Side-chain swaps in a minibinder against DinB

The starting design is a 65-residue, three-helix minibinder modelled against the damage-inducible protein DinB from unclassified Acidobacteriota. It lies across a pair of target strands and the neighbouring helices.

Target sequence, possibly one domain of the protein: MLGKEDLGRLLDYTIWANHRVMRVAATLDPEDFKRDLRSSHGGVRGTLTHIMGAEWIWLERFKGVSPTRGLDESEFPDVVALRDRWTLIEQHRADWFRSLREADASATIAFRTLAGTAFEAPLWELLQHVANHGSYHRGQVVALMRQLGARTASTDMMLWDRERRARTEGQG

Starting design: DDSDFDDDEELDELAQEFIKELNEAAKKNGPLTMDKLEELMREFAKENDVDYGEFYNHYFHDYMI

Computed backbone of the complex, before any changes:
Amino acid sequence: MLGKEDLGRLLDYTIWANHRVMRVAATLDPEDFKRDLRSSHGGVRGTLTHIMGAEWIWLERFKGVSPTRGLDESEFPDVVALRDRWTLIEQHRADWFRSLREADASATIAFRTLAGTAFEAPLWELLQHVANHGSYHRGQVVALMRQLGARTASTDMMLWDRERRARTEGQG
Amino acid sequence: DDSDFDDDEELDELAQEFIKELNEAAKKNGPLTMDKLEELMREFAKENDVDYGEFYNHYFHDYMI
């Protein structure tokens, strides 16, 4: 079971990692960003849109609304459009997360998937899933970008955590 | 790679079949817990001769949304 502080660290990591991959994606030719690479979600744009869409869907579910449709990659013609929408979603999630009480981490969340399937699970478990889902698909994004010739940056959680601790502990 | 693409298509088809089973179970018994999902998924994976861990990964990352 993860408490609020642990969940906050996972979400902070997720934001950091999202923006690192988006910075690399911004170095791609615009056509390569959009290119269908025959991955499960198309290519770089499609996979990033899937990660962002899931973050938005889960935030709505935590607020008691189950969306019936995801985000469409055609809404995001370039990385700037994608990043701007993602930043807004992340800001709304941060606002929501700040309002949580410690006991809320164990609260049962009822939701429906896009396919209409009704589920229930503890909030902490679902937030852990959000973080892991992001990491899983970011691995796909990094691989796709490398195939396109981009120089990629690490999204390793240990890198993030050590950098964070260095800032707060004065270890530069 | 056509082989990798075909495997994803097969897993997608299986996921659609599994979703129908999940929806029926939820209609009868109310919202599914994760324990119940895993129970149904293990039975489904066995019946369809698919690796549970691979199917779990496919479902959770592409269809749990």

On binder helix 1, Ile19 meets target Ala115, and Leu22 and Asn23 meet target Thr117. The following binder loop runs along target Ala118 to Glu120, and helix 2 rests on target Phe119. The end of binder helix 3 faces target His41, His50, His133 and His137, while the tail, Met64 and Ile65, lies between the target's helices and strands. All structures and binding effects here, however plausible, are predicted rather than measured. Every swap is made in the binder, on the running best, which is initially the starting design.

1. A26W/I65Y changes Ala26 in helix 1, which grazes target Ala118, and the terminal Ile65, which packs against target His50, Ala54 and Leu114. Predicted affinity is about unchanged, and the swaps are not kept. Trp26 lies against target Arg112, Thr117 and Ala118 and hydrogen-bonds to the Gly116 backbone, while Tyr65 packs only against target His50. A gain at one site may offset a loss at the other.

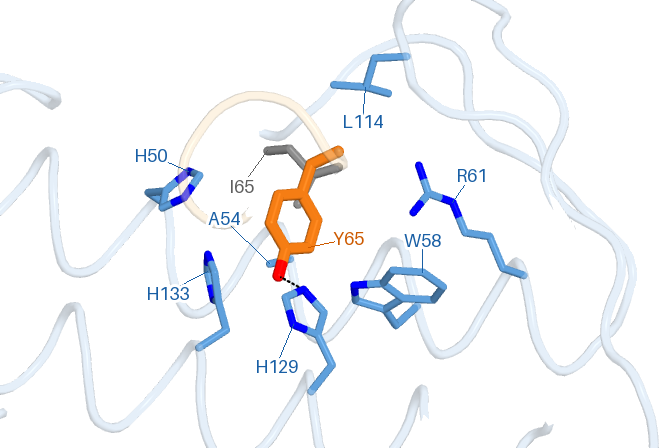
The I65Y swap, with the old side chain gray, the new one orange, and target residues including His50, Ala54 and Leu114 blue. Only one of the repeated predictions is pictured each time, with dashes for its possible hydrogen bonds; the description keeps to bonds found in a majority of the models.

2. T33G/D62Q replaces loop residue Thr33, at the edge of target Glu120, and Asp62 in helix 3, which hydrogen-bonds to target His41. The pair is predicted to be tolerated, with no real gain, and is not retained. Gln62 keeps that bond, and the backbone of binder Met64 switches partner from target Arg61 to His129. The bond to target His41 apparently needs no negative charge.

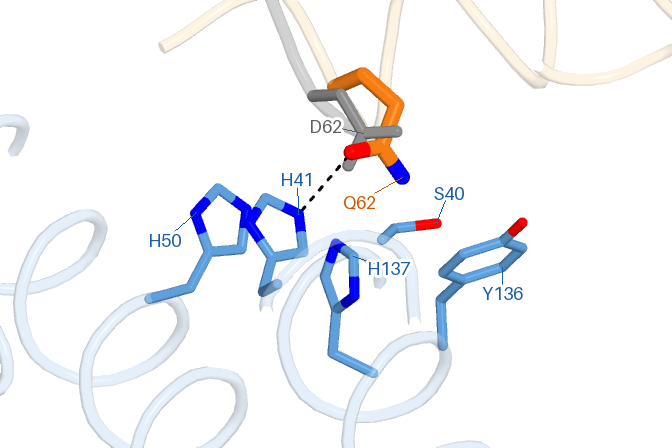
D62Q beside target Ser40, His41 and His137.

3. L22M/L32Q alters Leu22 in helix 1, resting on target Thr117, and loop residue Leu32, which contacts target Phe119 and pairs its backbone with Ala118 and Glu120. The design ranks far worse than the running best. Gln32 keeps the loop contacts, but Met22 shifts to target Phe119, which binder Met34 no longer reaches. A polar amide and rearranged packing may spoil the nonpolar cover over this ring.

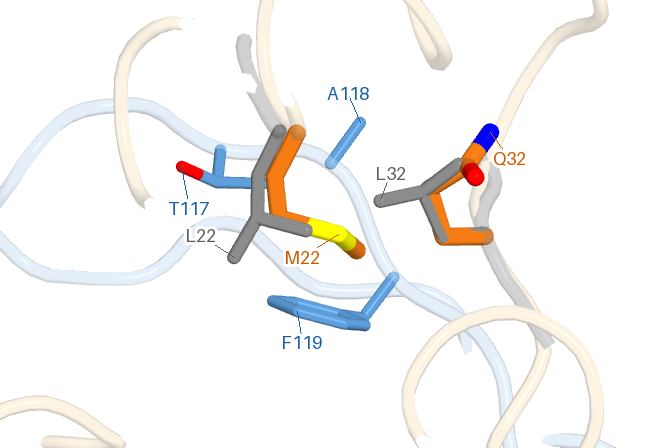
L32Q and L22M with target Thr117, Ala118 and Phe119.

4. Y59W/F60Y changes two aromatics in helix 3: Tyr59 brushes target Phe119, and Phe60 brushes target His129 and His133. Predicted affinity falls. Trp59 remains peripheral, while Tyr60 packs against and hydrogen-bonds to target His129. Binder Met64 loses its backbone bond to target Arg61, so the larger rings may disturb the tail.

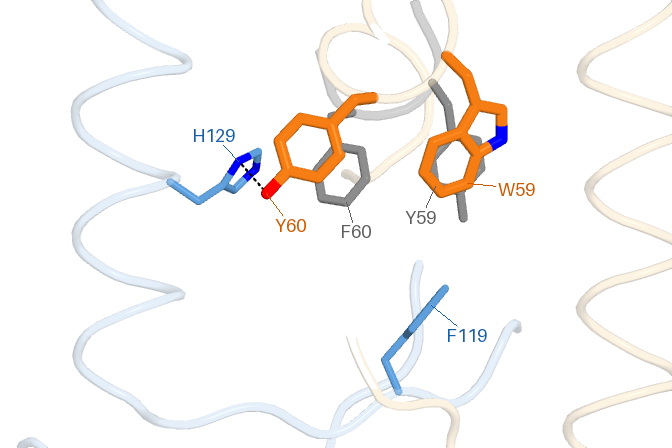
F60Y and Y59W with target Phe119 and His129.

5. L22F/M34I replaces Leu22, on target Thr117, and Met34 in helix 2, on target Phe119 and Ala121. The design scores far below the running best. It cannot be placed reliably on the target, so contacts offer no explanation. Extra bulk at 22 or a β-branched side chain at 34 could upset helix packing.

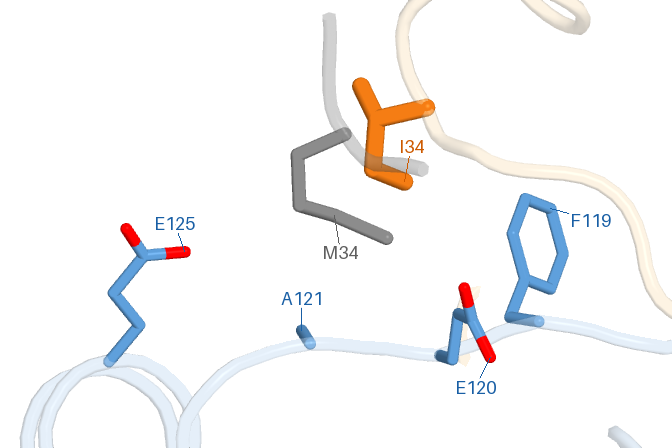
M34I with target Phe119, Glu120, Ala121 and Glu125.

6. H61S/M64V changes His61 in helix 3, which lies against target His133 and Tyr136, and Met64, which contacts target Phe111 and Phe119. The pair is predicted to be severely damaging. Ser61 makes no lasting contact, and Val64 only skims target Thr113. The bonds from binder Asp62 to target His41 and from binder Ile65 to target Arg61 also vanish. The shorter side chains probably fail to seat this end of the binder.

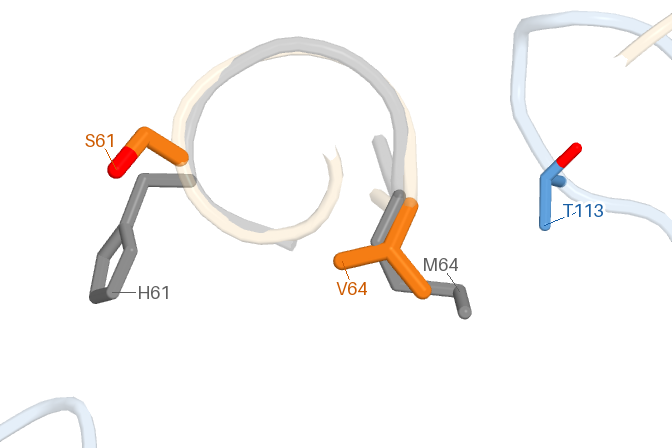
H61S and M64V near target Thr113, with the old binder laid onto the new pose.

7. N23I/I65E swaps Asn23 in helix 1, which hydrogen-bonds to the backbone and side chain of target Thr117, and Ile65, set against target His50, Ala54 and Leu114. Predicted affinity falls sharply. Ile23 still touches target Thr117 but cannot form those bonds. Glu65 keeps its backbone bonds and gains a bond to target His133, yet gives up the packing. Either loss could account for the result.

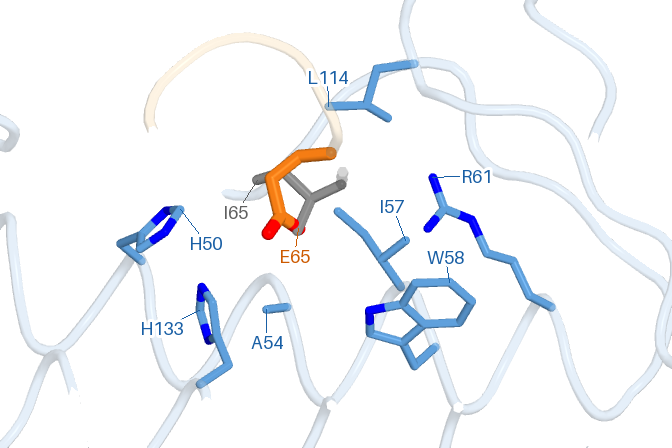
I65E among target His50, Ala54, Leu114 and His133.

8. P31L/N57L replaces loop residue Pro31, lying along target Ala118 to Glu120, and Asn57 in helix 3, just within reach of target Tyr136. This design ranks worse. Leu31 covers the same stretch, Leu57 has no stable partner, and binder Phe5 reaches target Arg38. Binder Asn23 loses its bond to the target Thr117 backbone, perhaps because the loop is looser without proline.

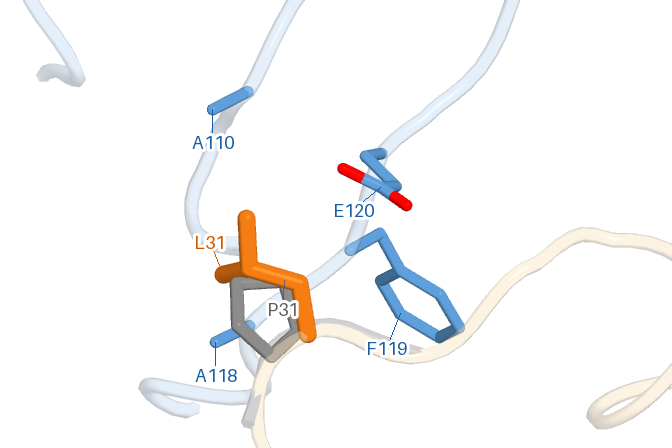
P31L along target Ala118, Phe119 and Glu120.

9. L37Y/I65L changes Leu37 in helix 2, on target Phe119, and Ile65, on target His50, Ala54 and Leu114. It scores below the running best. Tyr37 stays on the ring, while Leu65 packs against target Ala54 and Trp58. Binder Leu22 and Asn23 lose contacts with target Thr117, and binder His61 loses its bond to target His50. The altered shapes may shift the binder at both patches.

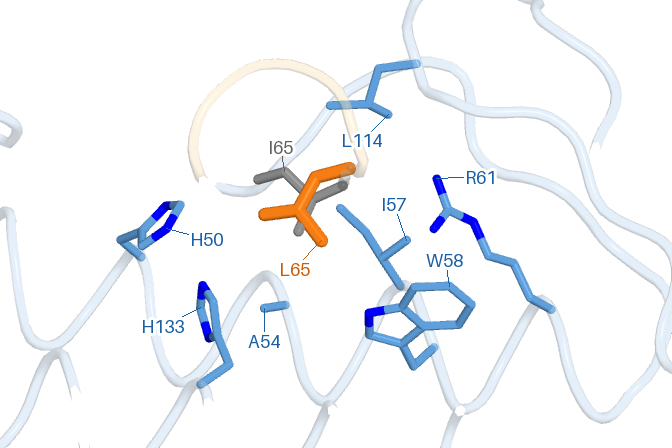
I65L with target His50, Ala54, Trp58 and Leu114.

10. N23D/L32F alters Asn23, the hydrogen-bond partner of target Thr117, and Leu32, beside target Phe119. The design ranks far worse, and no trustworthy binding arrangement emerges. As chemical guesses, aspartate lacks the amide's hydrogen-bond donor, and phenylalanine may crowd the loop.

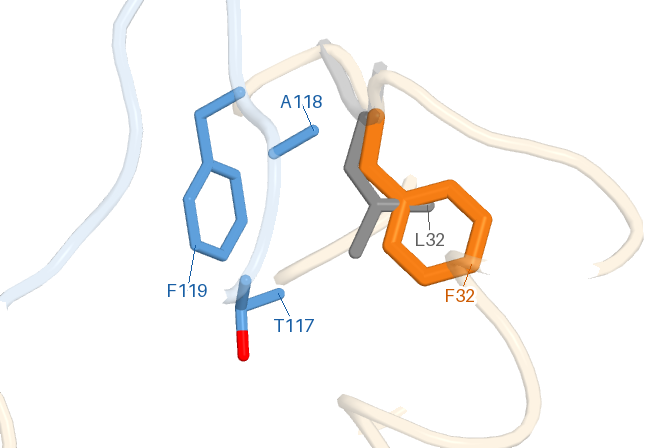
L32F with target Thr117, Ala118 and Phe119.

11. L37I/H61S replaces Leu37, on target Phe119, and His61, whose backbone bonds to target His50, His133 and His137. Predicted affinity falls steeply. Ile37 keeps its contact, but Ser61 retains only packing against target Tyr136, and binder Asn23 loses its bond to the target Thr117 backbone. Together with design 6, this suggests that the His61 ring helps position its own backbone, although neither design isolates the swap.

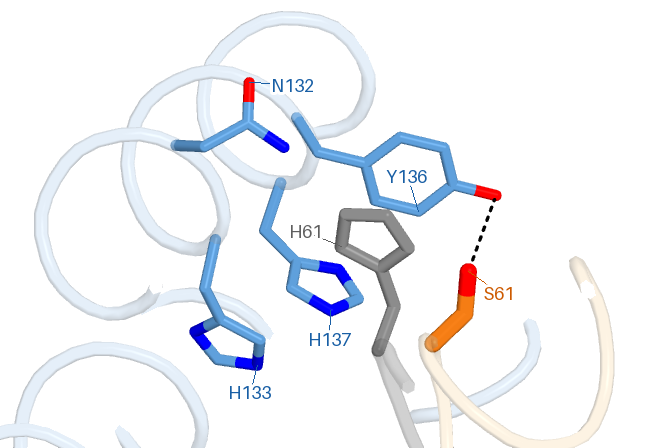
H61S facing target Asn132, His133, Tyr136 and His137.

12. M34F/D62N changes Met34, on target Phe119 and Ala121, and Asp62, bonded to target His41. Predicted affinity rises, and this design becomes the running best. Phe34 keeps both contacts and adds target Leu126, while Asn62 preserves the bond. Binder Phe5, Asn57 and Met64 gain packing against target Arg38, Tyr136 and His129, respectively, though Met64 loses its bond to target Arg61. The ring plausibly fills the nonpolar patch better, but the neutral amide may also contribute.

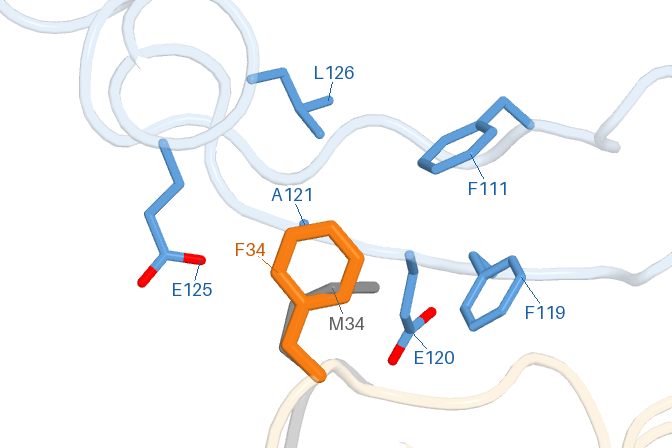
M34F with target Phe111, Phe119, Ala121 and Leu126.

13. L32E/N62T swaps Leu32, against target Phe119, and the newly adopted Asn62, bonded to target His41. The design scores far below the running best. Its position on the target is too uncertain for contacts to be read. A charge beside the aromatic ring could be costly, and threonine may be too short for the bond.

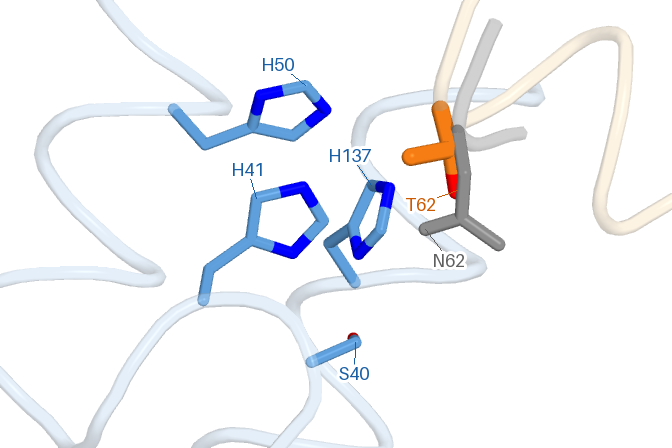
N62T with target Ser40, His41, His50 and His137.

14. L32W/F60Y enlarges Leu32, on target Phe119, and Phe60, which lightly touches target His129 and His133. The combination is predicted to be strongly damaging. Trp32 retains the loop contacts, and Tyr60 packs against both histidines and bonds to target His129. However, binder Asn23 loses its bond to the target Thr117 backbone, and binder Asn57 leaves target Tyr136. Accommodating the bulk seems to cost interactions nearby.

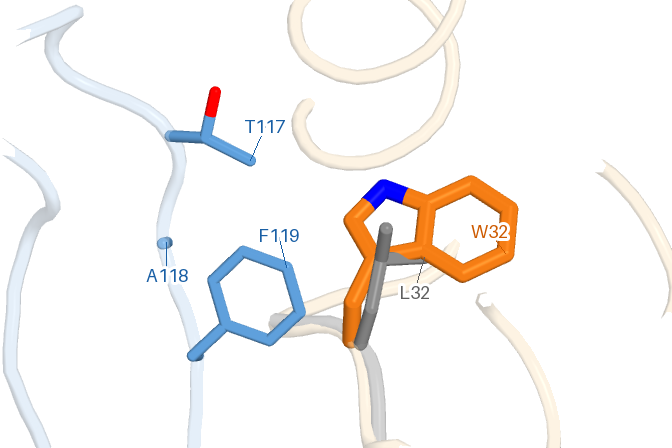
L32W beside target Thr117, Ala118 and Phe119.

15. Y59F/N62S trims Tyr59, at the margin of target Phe119, and Asn62, the partner of target His41. The design ranks worse. Phe59 has no consistent contact, and Ser62 only grazes the histidine, probably for lack of reach. Binder Leu22 also comes off target Thr117, and binder Met64 off target Phe111 and His129.

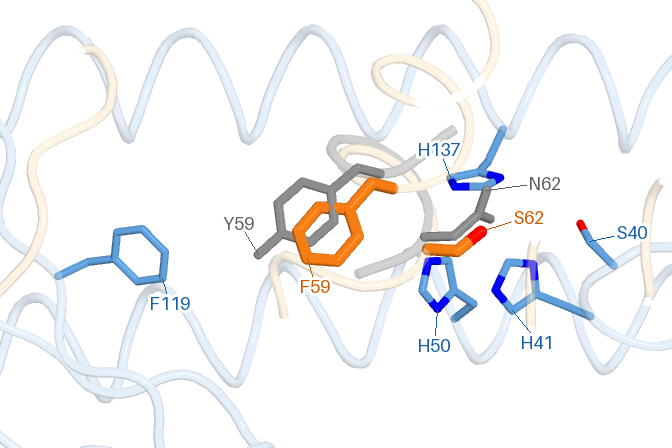
N62S and Y59F with target His41, His50 and Phe119.

16. L32R/T33A changes adjacent loop residues: Leu32 pairs with the target strand at Phe119, and Thr33 skims target Glu120. Predicted affinity falls a long way. No dependable placement is found, so the cause is uncertain, but a long, charged side chain may suit the nonpolar setting of position 32 poorly.

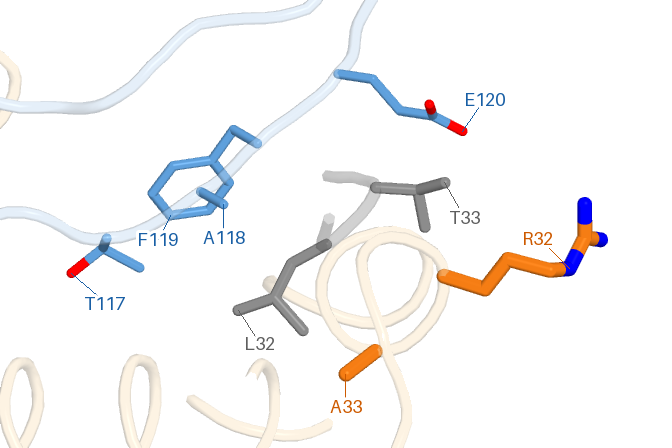
L32R and T33A near target Thr117 to Glu120, with the variant laid onto the earlier design's pose.

17. F60M/M64L replaces Phe60, in slight contact with target His129 and His133, and Met64, which sits among target Trp58, Phe111, Phe119 and His129. The pair is predicted to be advantageous and joins the running best. Met60 only brushes target His129. Leu64 keeps the same neighbours, its backbone bond moves from target His129 to Arg61, and binder His61 gains packing against target Asn132. Leucine may fit this aromatic pocket more firmly, or the flexible Met60 may let helix 3 settle.

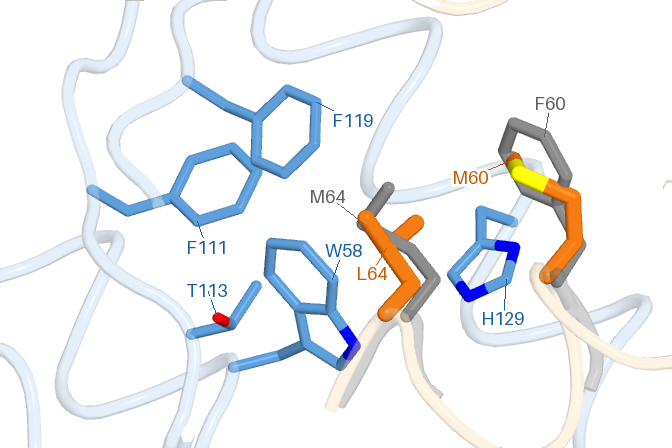
M64L and F60M with target Trp58, Phe111, Phe119 and His129.

18. F34M/Y59V returns Phe34, on target Phe119, Ala121 and Leu126, to methionine and replaces Tyr59, which grazes target Phe119. The design ranks far worse than the running best. Met34 merely skirts target Glu120, Ala121 and Glu125, and Val59 has no persistent contact. Binder Phe5, Asp8 and Ile19 lose their hold on target Ser39, Ser40 and Ala115, respectively. This fits a role for the ring at 34, though valine could also destabilize helix 3.

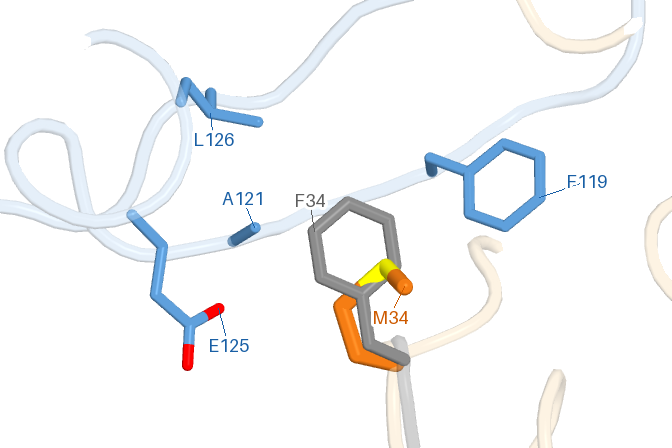
F34M with target Phe119, Ala121, Glu125 and Leu126.

The best overall is design 17, which carries M34F/F60M/D62N/M64L, ranks better than the starting design and has a confidently predicted interface.

Final design: DDSDFDDDEELDELAQEFIKELNEAAKKNGPLTFDKLEELMREFAKENDVDYGEFYNHYMHNYLI

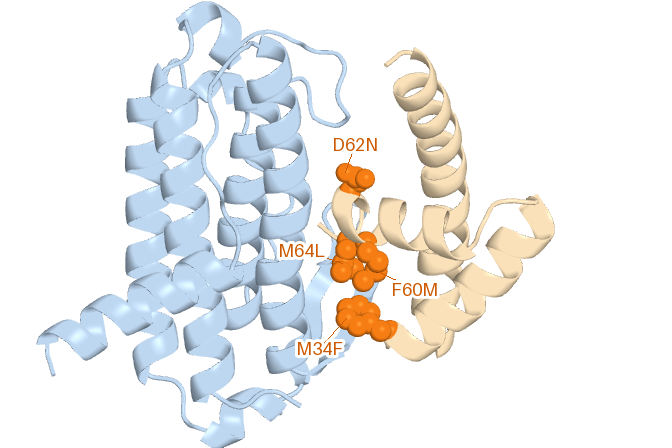
The final complex, with the target pale blue, the binder pale orange, and side chains that differ from the start as orange spheres.

The predictions favor a binder that engages both the strand around target Phe119 and the histidine-rich surface nearby. Because the swaps come in pairs, preferences at single positions are inferences. Along the strand, they favor an amide at binder position 23 to bond with target Thr117, proline at 31, and leucine at 32, where the two backbones pair. Binder Leu22 and Leu37 supply nonpolar packing, and phenylalanine at 34 extends it to target Leu126.

At the other patch, the predictions favor histidine at binder position 61 and a side chain at 62 that can hydrogen-bond to target His41, such as asparagine. Leucine at 64, accompanied by methionine at 60, suits the aromatic pocket, and isoleucine at 65 suits the surface at target His50 and Ala54.

They disfavor polar, charged or aromatic replacements for binder Leu32, each of which appears in a design that ranks far worse. They also weigh against short side chains at 61, 62 and 64, loss of the amide at 23, and tyrosine at 60. An added hydrogen bond, as from binder Tyr60 or Glu65, brings no predicted benefit in designs that lose established contacts at the same time.